# Fitting a minibinder to a MerR-type helix-turn-helix surface

This site on a bacterial HTH MerR-type domain-containing protein mixes aliphatic and aromatic side chains with amides, charged groups and exposed backbone. A binder must cover the nonpolar surface while compensating polar groups for the water it displaces. All structures and binding outcomes here were computed, not measured.

Target: MQQQKLAIGVLSQQSGCNIQTIRHYESIGLLPPPKRTDGNHRLYSDYHINLLVFIRRGRELGFSIEDIRELFELSENPDASCEKASAIAKRHLEKIKKDKASLSALEKELSAMINACPNEKNATCSIIEALCTETTKERT

Starting 65-residue minibinder: MYISKKEADEMLEKLMKKLSDDKFVDMLQFVYNASGGGWDDDLTEEENQPAYRLLYKVYKKVMNQ

The binder met the target mainly through helix 2 and the following loop. Each mutant was made from the running best, initially the starting design. Residues belong to the binder unless marked as the target's.

## 1. M16F, D21N, D40S

M16 in helix 1 lay against target H24, D21 in helix 2 hydrogen-bonded to that histidine, and loop residue D40 grazed target I19 and Q20. The substitutions yielded a binder predicted to grip less firmly than the running best. No reliable pose emerged, so the cause remained uncertain.

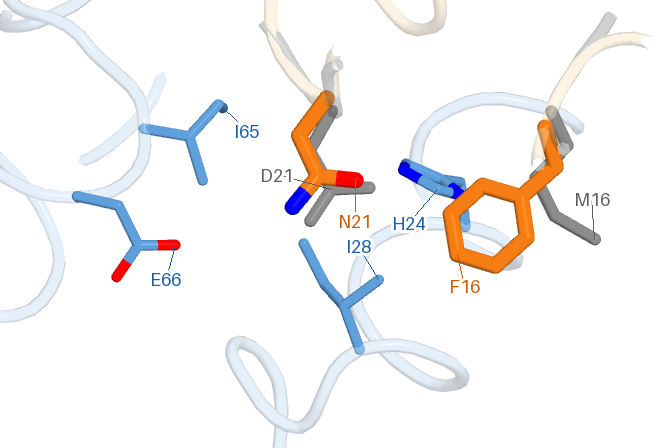
D21N and M16F near target H24 and I28, with old side chains gray, new ones orange and target residues blue. Only one of the repeated predictions is pictured each time, with dashes for its possible hydrogen bonds; the discussion ignores those that don't recur across predictions.

## 2. D21S, D26F, Q29R

Along helix 2, D21 and Q29 hydrogen-bonded to target H24 and N18, respectively, and D26 paired with target R59. The mutant was predicted to engage far less tightly and could not be placed reliably. Removing an acid and adding a cation near target R59 probably hurt.

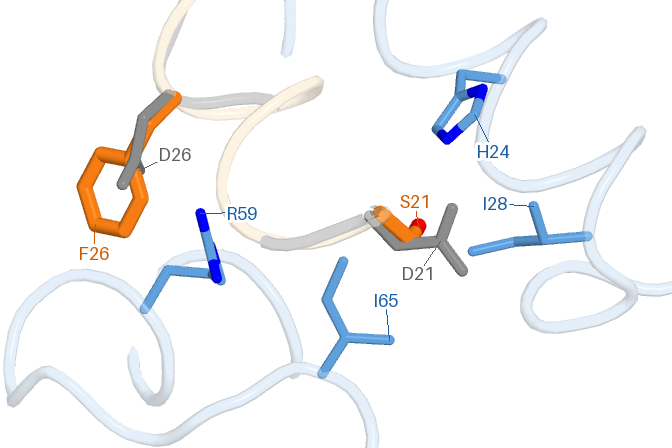
D21S and D26F overlaid on the earlier pose, near target H24 and R59.

## 3. D21F, F24E, V25E

D21 and F24 contacted target H24, while V25 nestled against target Y25, R59 and I65. Versus the running best, predicted binding was far worse. No convincing complex formed, perhaps because the glutamates put charge where nonpolar groups had packed.

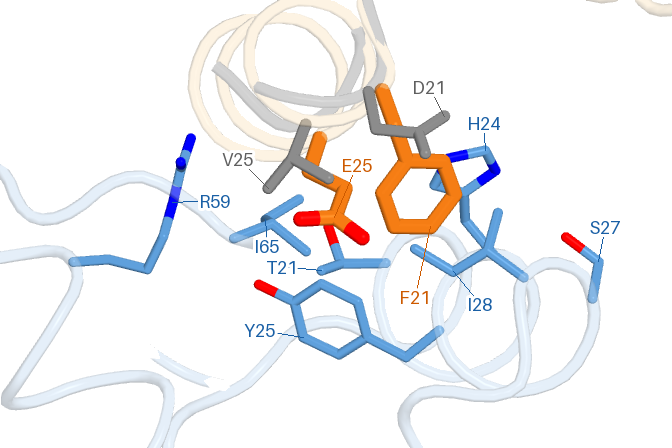
V25E and D21F overlaid on the earlier pose, near target H24, Y25 and I65.

## 4. D22S, L28I, D40E

In helix 2, D22 bonded to target R59 and the backbone of target I65, and L28 leaned on target Q20. D40 made only glancing contact. Modelled binding dropped sharply, leaving no dependable pose. Serine may have been too short to replace aspartate's bonds.

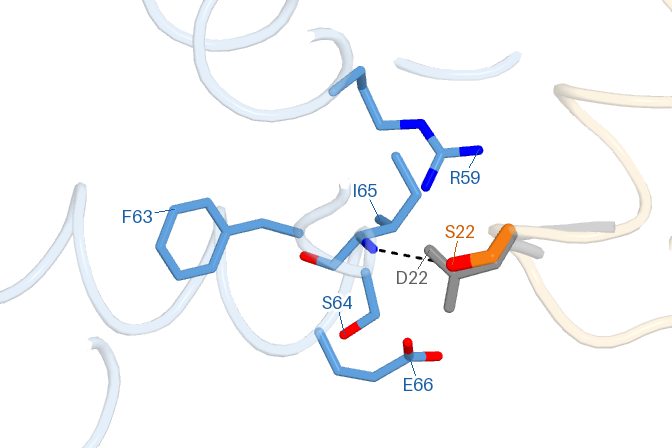
D22S beside target R59, S64 and I65.

## 5. D22Y, Y32T, W39Y

D22 sat against target S64 and I65, Y32 in helix 2 against target N18, and loop residue W39 against target Q20. This mutant was predicted to bind far worse. Its placement was uncertain, but crowding at position 22 and lost aromatic surface were plausible causes.

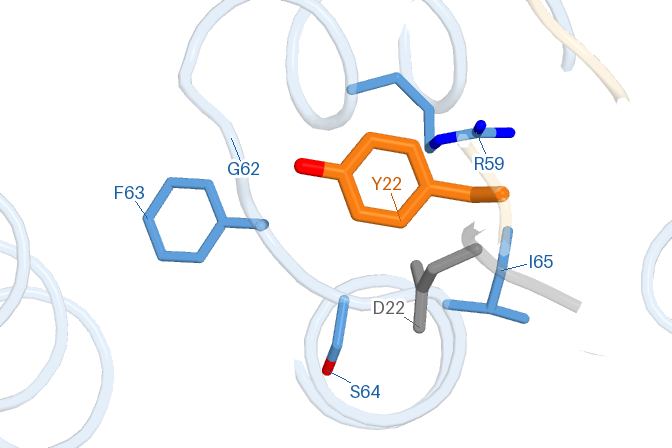
D22Y beside target R59, S64 and I65.

## 6. F24N, L28N, D40N

F24 covered target H24, L28 met target Q20, and D40 lay at the interface's edge. There was reason to expect much weaker binding. No trustworthy pose resulted, possibly because the asparagines stripped helix 2 of nonpolar surface.

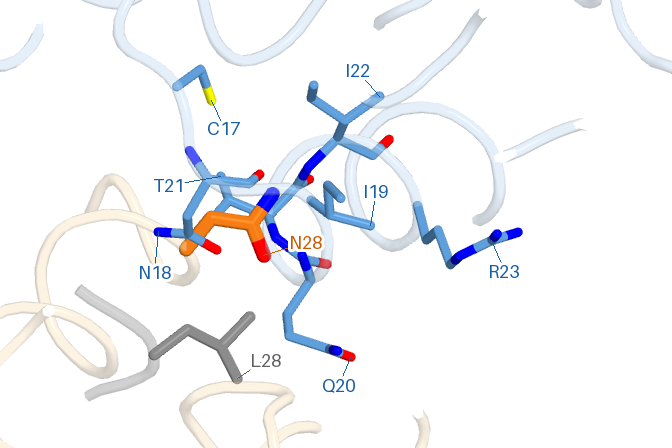
L28N overlaid on the earlier pose, near target N18, Q20 and T21.

## 7. D21E, D22Q, D42E

D21 and D22 hydrogen-bonded to target H24 and I65, respectively, while loop residue D42 touched target K5. Lengthening all three yielded a much looser predicted grip and no settled pose. The extra methylenes may have misaligned the hydrogen bonds.

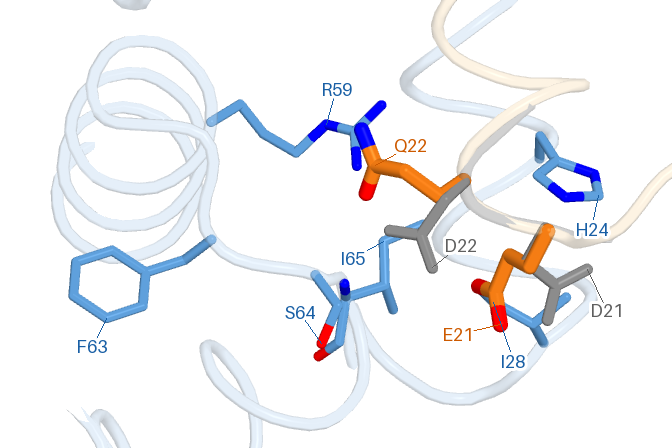
D22Q and D21E overlaid on the earlier pose, near target H24, R59 and I65.

## 8. Q29E, Y32F, D40S

Q29 hydrogen-bonded to target N18, Y32 rested against it, and D40 brushed target I19 and Q20. The mutant was predicted to engage more tightly and became the running best, carrying all three substitutions forward. E29 formed a salt bridge with target R59, while F32 and S40 kept their predecessors' contacts. A second carboxylate beside the arginine likely helped, though it was not tested alone.

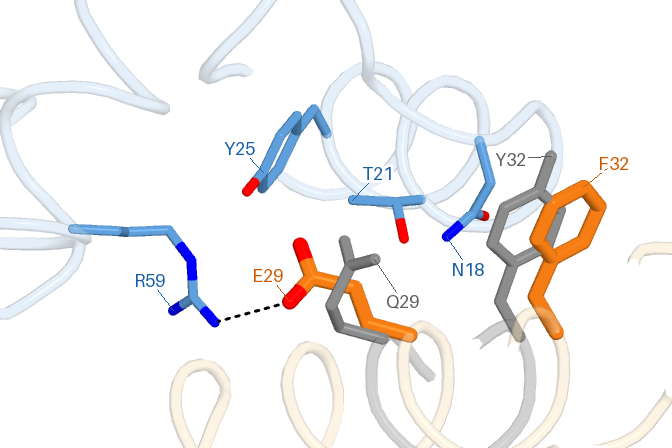
Q29E and Y32F near target N18 and R59.

## 9. K14L, E29P, W39F

K14 in helix 1 had no lasting contact, E29 paired with target R59, and W39 met target Q20. Versus the running best, computed binding was far worse, with no credible pose. Proline removed the charge and, lacking a backbone NH, probably disrupted helix 2.

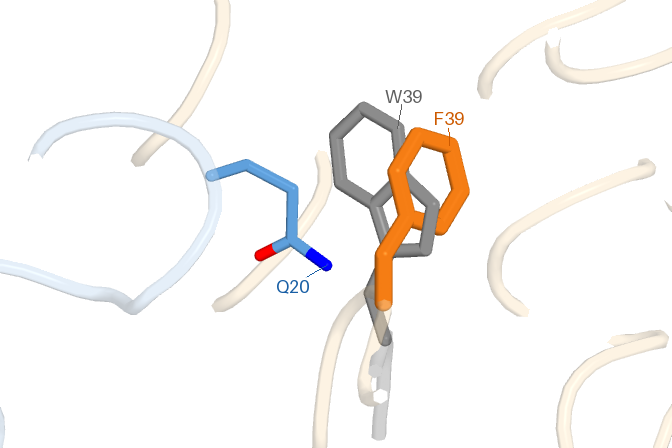
W39F beside target Q20.

## 10. M16Q, D21V, V25F

M16 and D21 contacted target H24, and V25 fitted against target Y25, R59 and I65. Modelled binding fell steeply, and the pose was unresolved. Phenylalanine may have overfilled valine's space, while V21 offered no side-chain hydrogen bond.

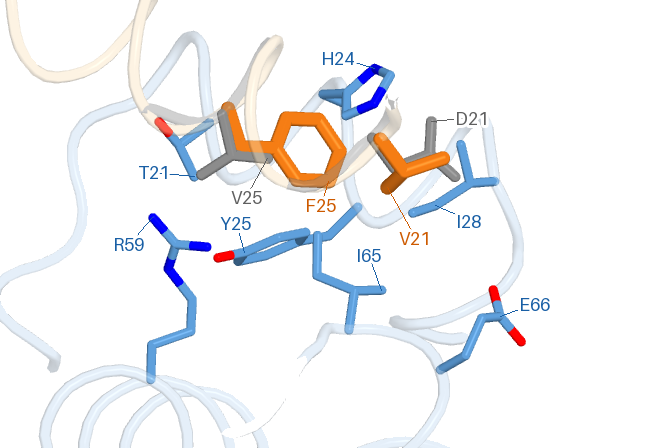
V25F and D21V overlaid on the earlier pose, near target H24, Y25 and I65.

## 11. F24I, V25A, E29K

F24 touched target H24, while V25 and E29 both reached target R59. The mutant was predicted to bind far worse and found no reliable placement. Alanine probably left a gap, and lysine may have repelled the arginine.

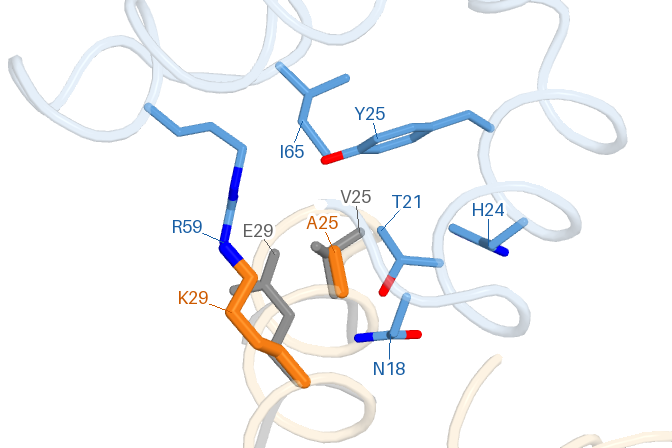
V25A and E29K overlaid on the earlier pose, near target Y25, R59 and I65.

## 12. K17E, E29D, W39Q

K17 in helix 1 lacked a steady target partner, E29 paired with target R59, and W39 lay on target Q20. Binding was expected to be about unchanged, and the running best stayed.

The pose shifted: D29 hydrogen-bonded to target N18 and T21, and Q39 skimmed target V10, Q13 and I19. F32 gained contact with target Q20, and N33 a hydrogen bond to target N18. These gains may have offset the lost links to target R59, H24 and R23 from positions 29, 21 and 41.

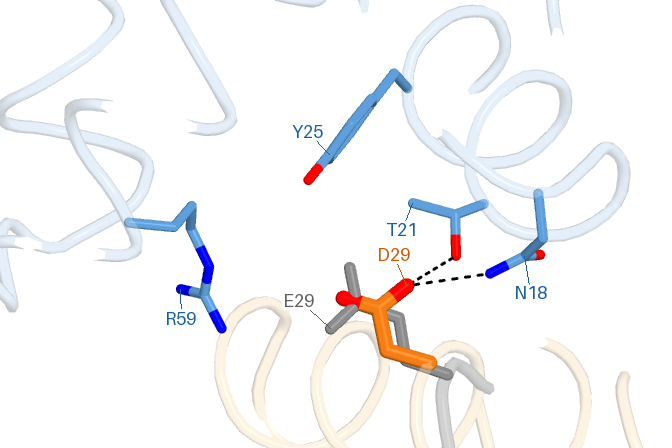
E29D among target N18, T21, Y25 and R59.

## 13. W39F, L43E, K60L

W39 rested on target Q20, whereas L43 in the loop and K60 in helix 3 had no persistent target contact. The substitutions yielded a binder predicted to grip far more firmly, and all three passed into the running best.

F39 settled against target S12, G16, C17 and N18. The L28 backbone and N33 hydrogen-bonded to target N18, and F32 reached target Q20. D21 escaped the like charge of target E66, although D41 lost its salt bridge with target R23. The smaller ring plausibly allowed closer seating, a benefit that proline may have masked in mutant 9. E43 and L60 made no steady contact but could have contributed indirectly.

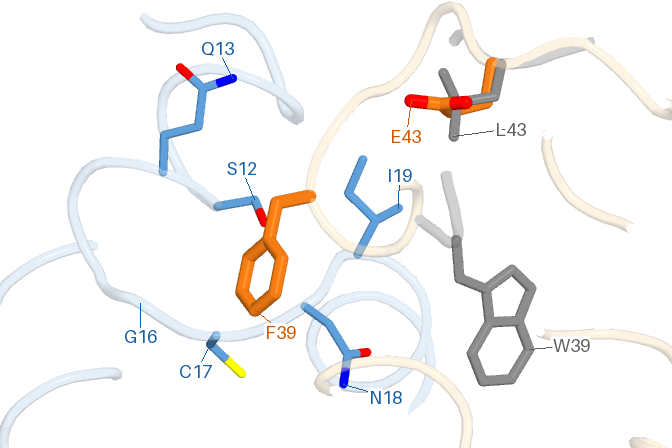
W39F and L43E with target S12, G16, C17 and N18, the old binder overlaid on the new pose.

## 14. L12F, N33P, G38S

L12 in helix 1 grazed target Q20, N33 in helix 2 bonded to target N18, and loop residue G38 shared a backbone hydrogen bond with target I19. The mutant was predicted to engage far less tightly. None of the new residues held a contact, and F39 left target S12 and G16. Adding proline and removing flexible glycine may have reshaped the loop.

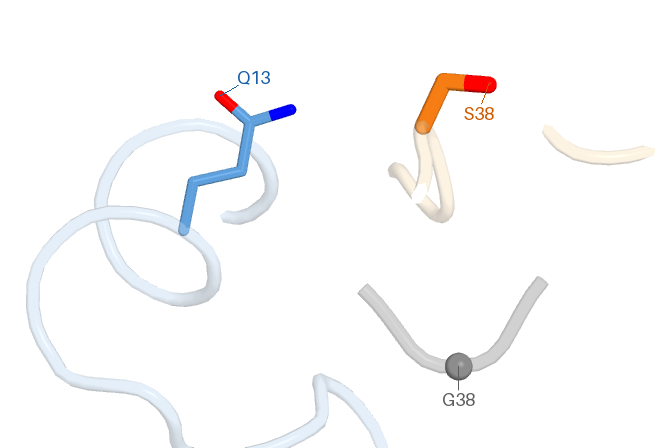
G38S near target Q13, the old binder overlaid on the new pose.

## 15. F32W, F39L, S40Y

F32 spanned target N18 and Q20, F39 covered the patch around target G16, and S40 brushed target I19. Versus the running best, predicted binding was far worse. W32 retained only target Q20, while L39 and Y40 merely grazed the surface. D22 regained a salt bridge with target R59, but lost ring packing and D21's broken hydrogen bond apparently outweighed it.

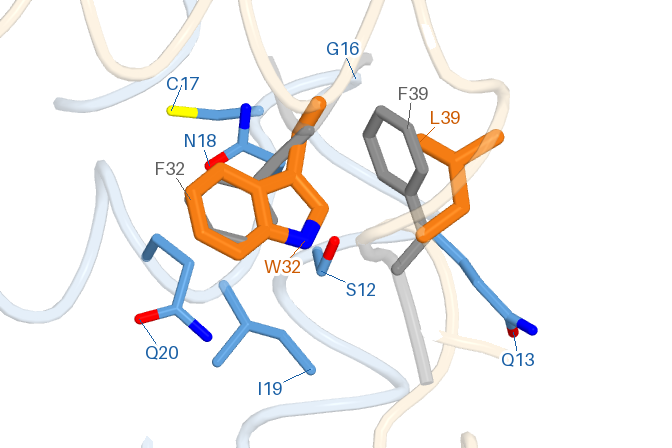
F39L and F32W near target Q13, G16, N18 and Q20.

## 16. F32Y, A34V, S40D

F32 lay across target N18 and Q20, loop residue A34 had no steady contact, and S40 skimmed target I19. Modelled binding dropped sharply. Y32 kept only target N18, which lost its hydrogen bonds to L28 and N33. V34 and D40 gained nothing. The added hydroxyl or the branched valine may have unseated the helix end.

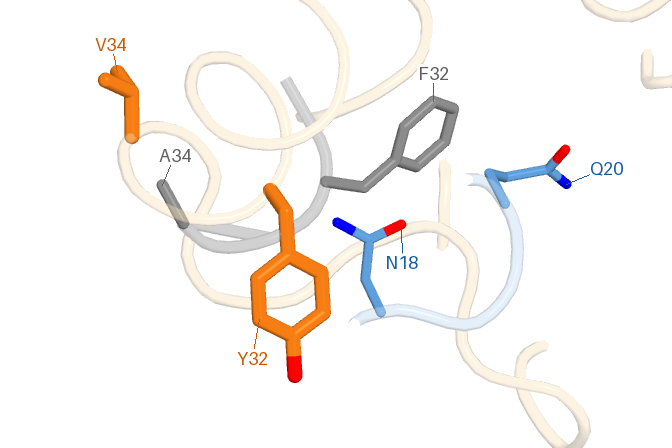
F32Y and A34V near target N18 and Q20.

## 17. D22E, D26Q, F39E

D22 bonded to the backbone of target I65, D26 paired with target R59, and F39 covered the patch around target G16. The mutant was predicted to bind far worse. E22 preserved its contacts, but Q26 only brushed the arginine, E39 disengaged, and D21 and G38 lost their hydrogen bonds. Losing the ring and the salt bridge was the likeliest cause.

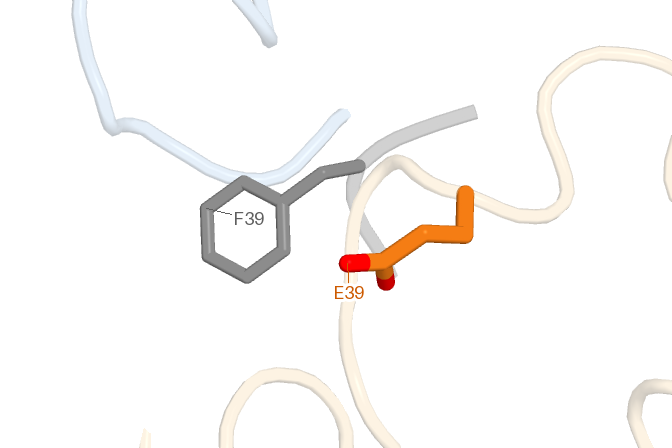
F39E with the old binder overlaid on the new pose and no target residue close enough to draw.

## What the target wants from a binder

Mutant 13 was best overall, carrying Q29E, Y32F, W39F, D40S, L43E and K60L. Its interface was modelled confidently, and it was predicted to bind far better than the starting design.

Final sequence: MYISKKEADEMLEKLMKKLSDDKFVDMLEFVFNASGGGFSDDETEEENQPAYRLLYKVYLKVMNQ

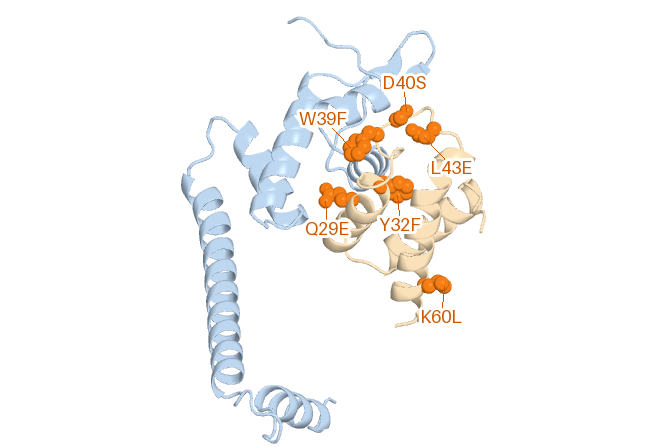
The final complex, with the target pale blue, the binder pale orange and substituted side chains as orange spheres.

The predictions favored a helix with acids at 26 and 29 facing target R59, compact V25 against target Y25 and I65, and nonpolar F24 and L28 joining M16 around target H24. D21 and D22 supplied hydrogen bonds to target H24 and the backbone of target I65. Farther along, the predictions favored phenylalanines at 32 and 39 around target N18, an amide at 33 to bond with it, and glycine at 38 against the backbone of target I19.

They disfavored mutants with proline in helix 2, cations at 29, polar groups at 24, 25 or 28, a resized side chain at 25, or no ring at 39 once it was seated. Because substitutions always came in groups, these preferences remain inferences.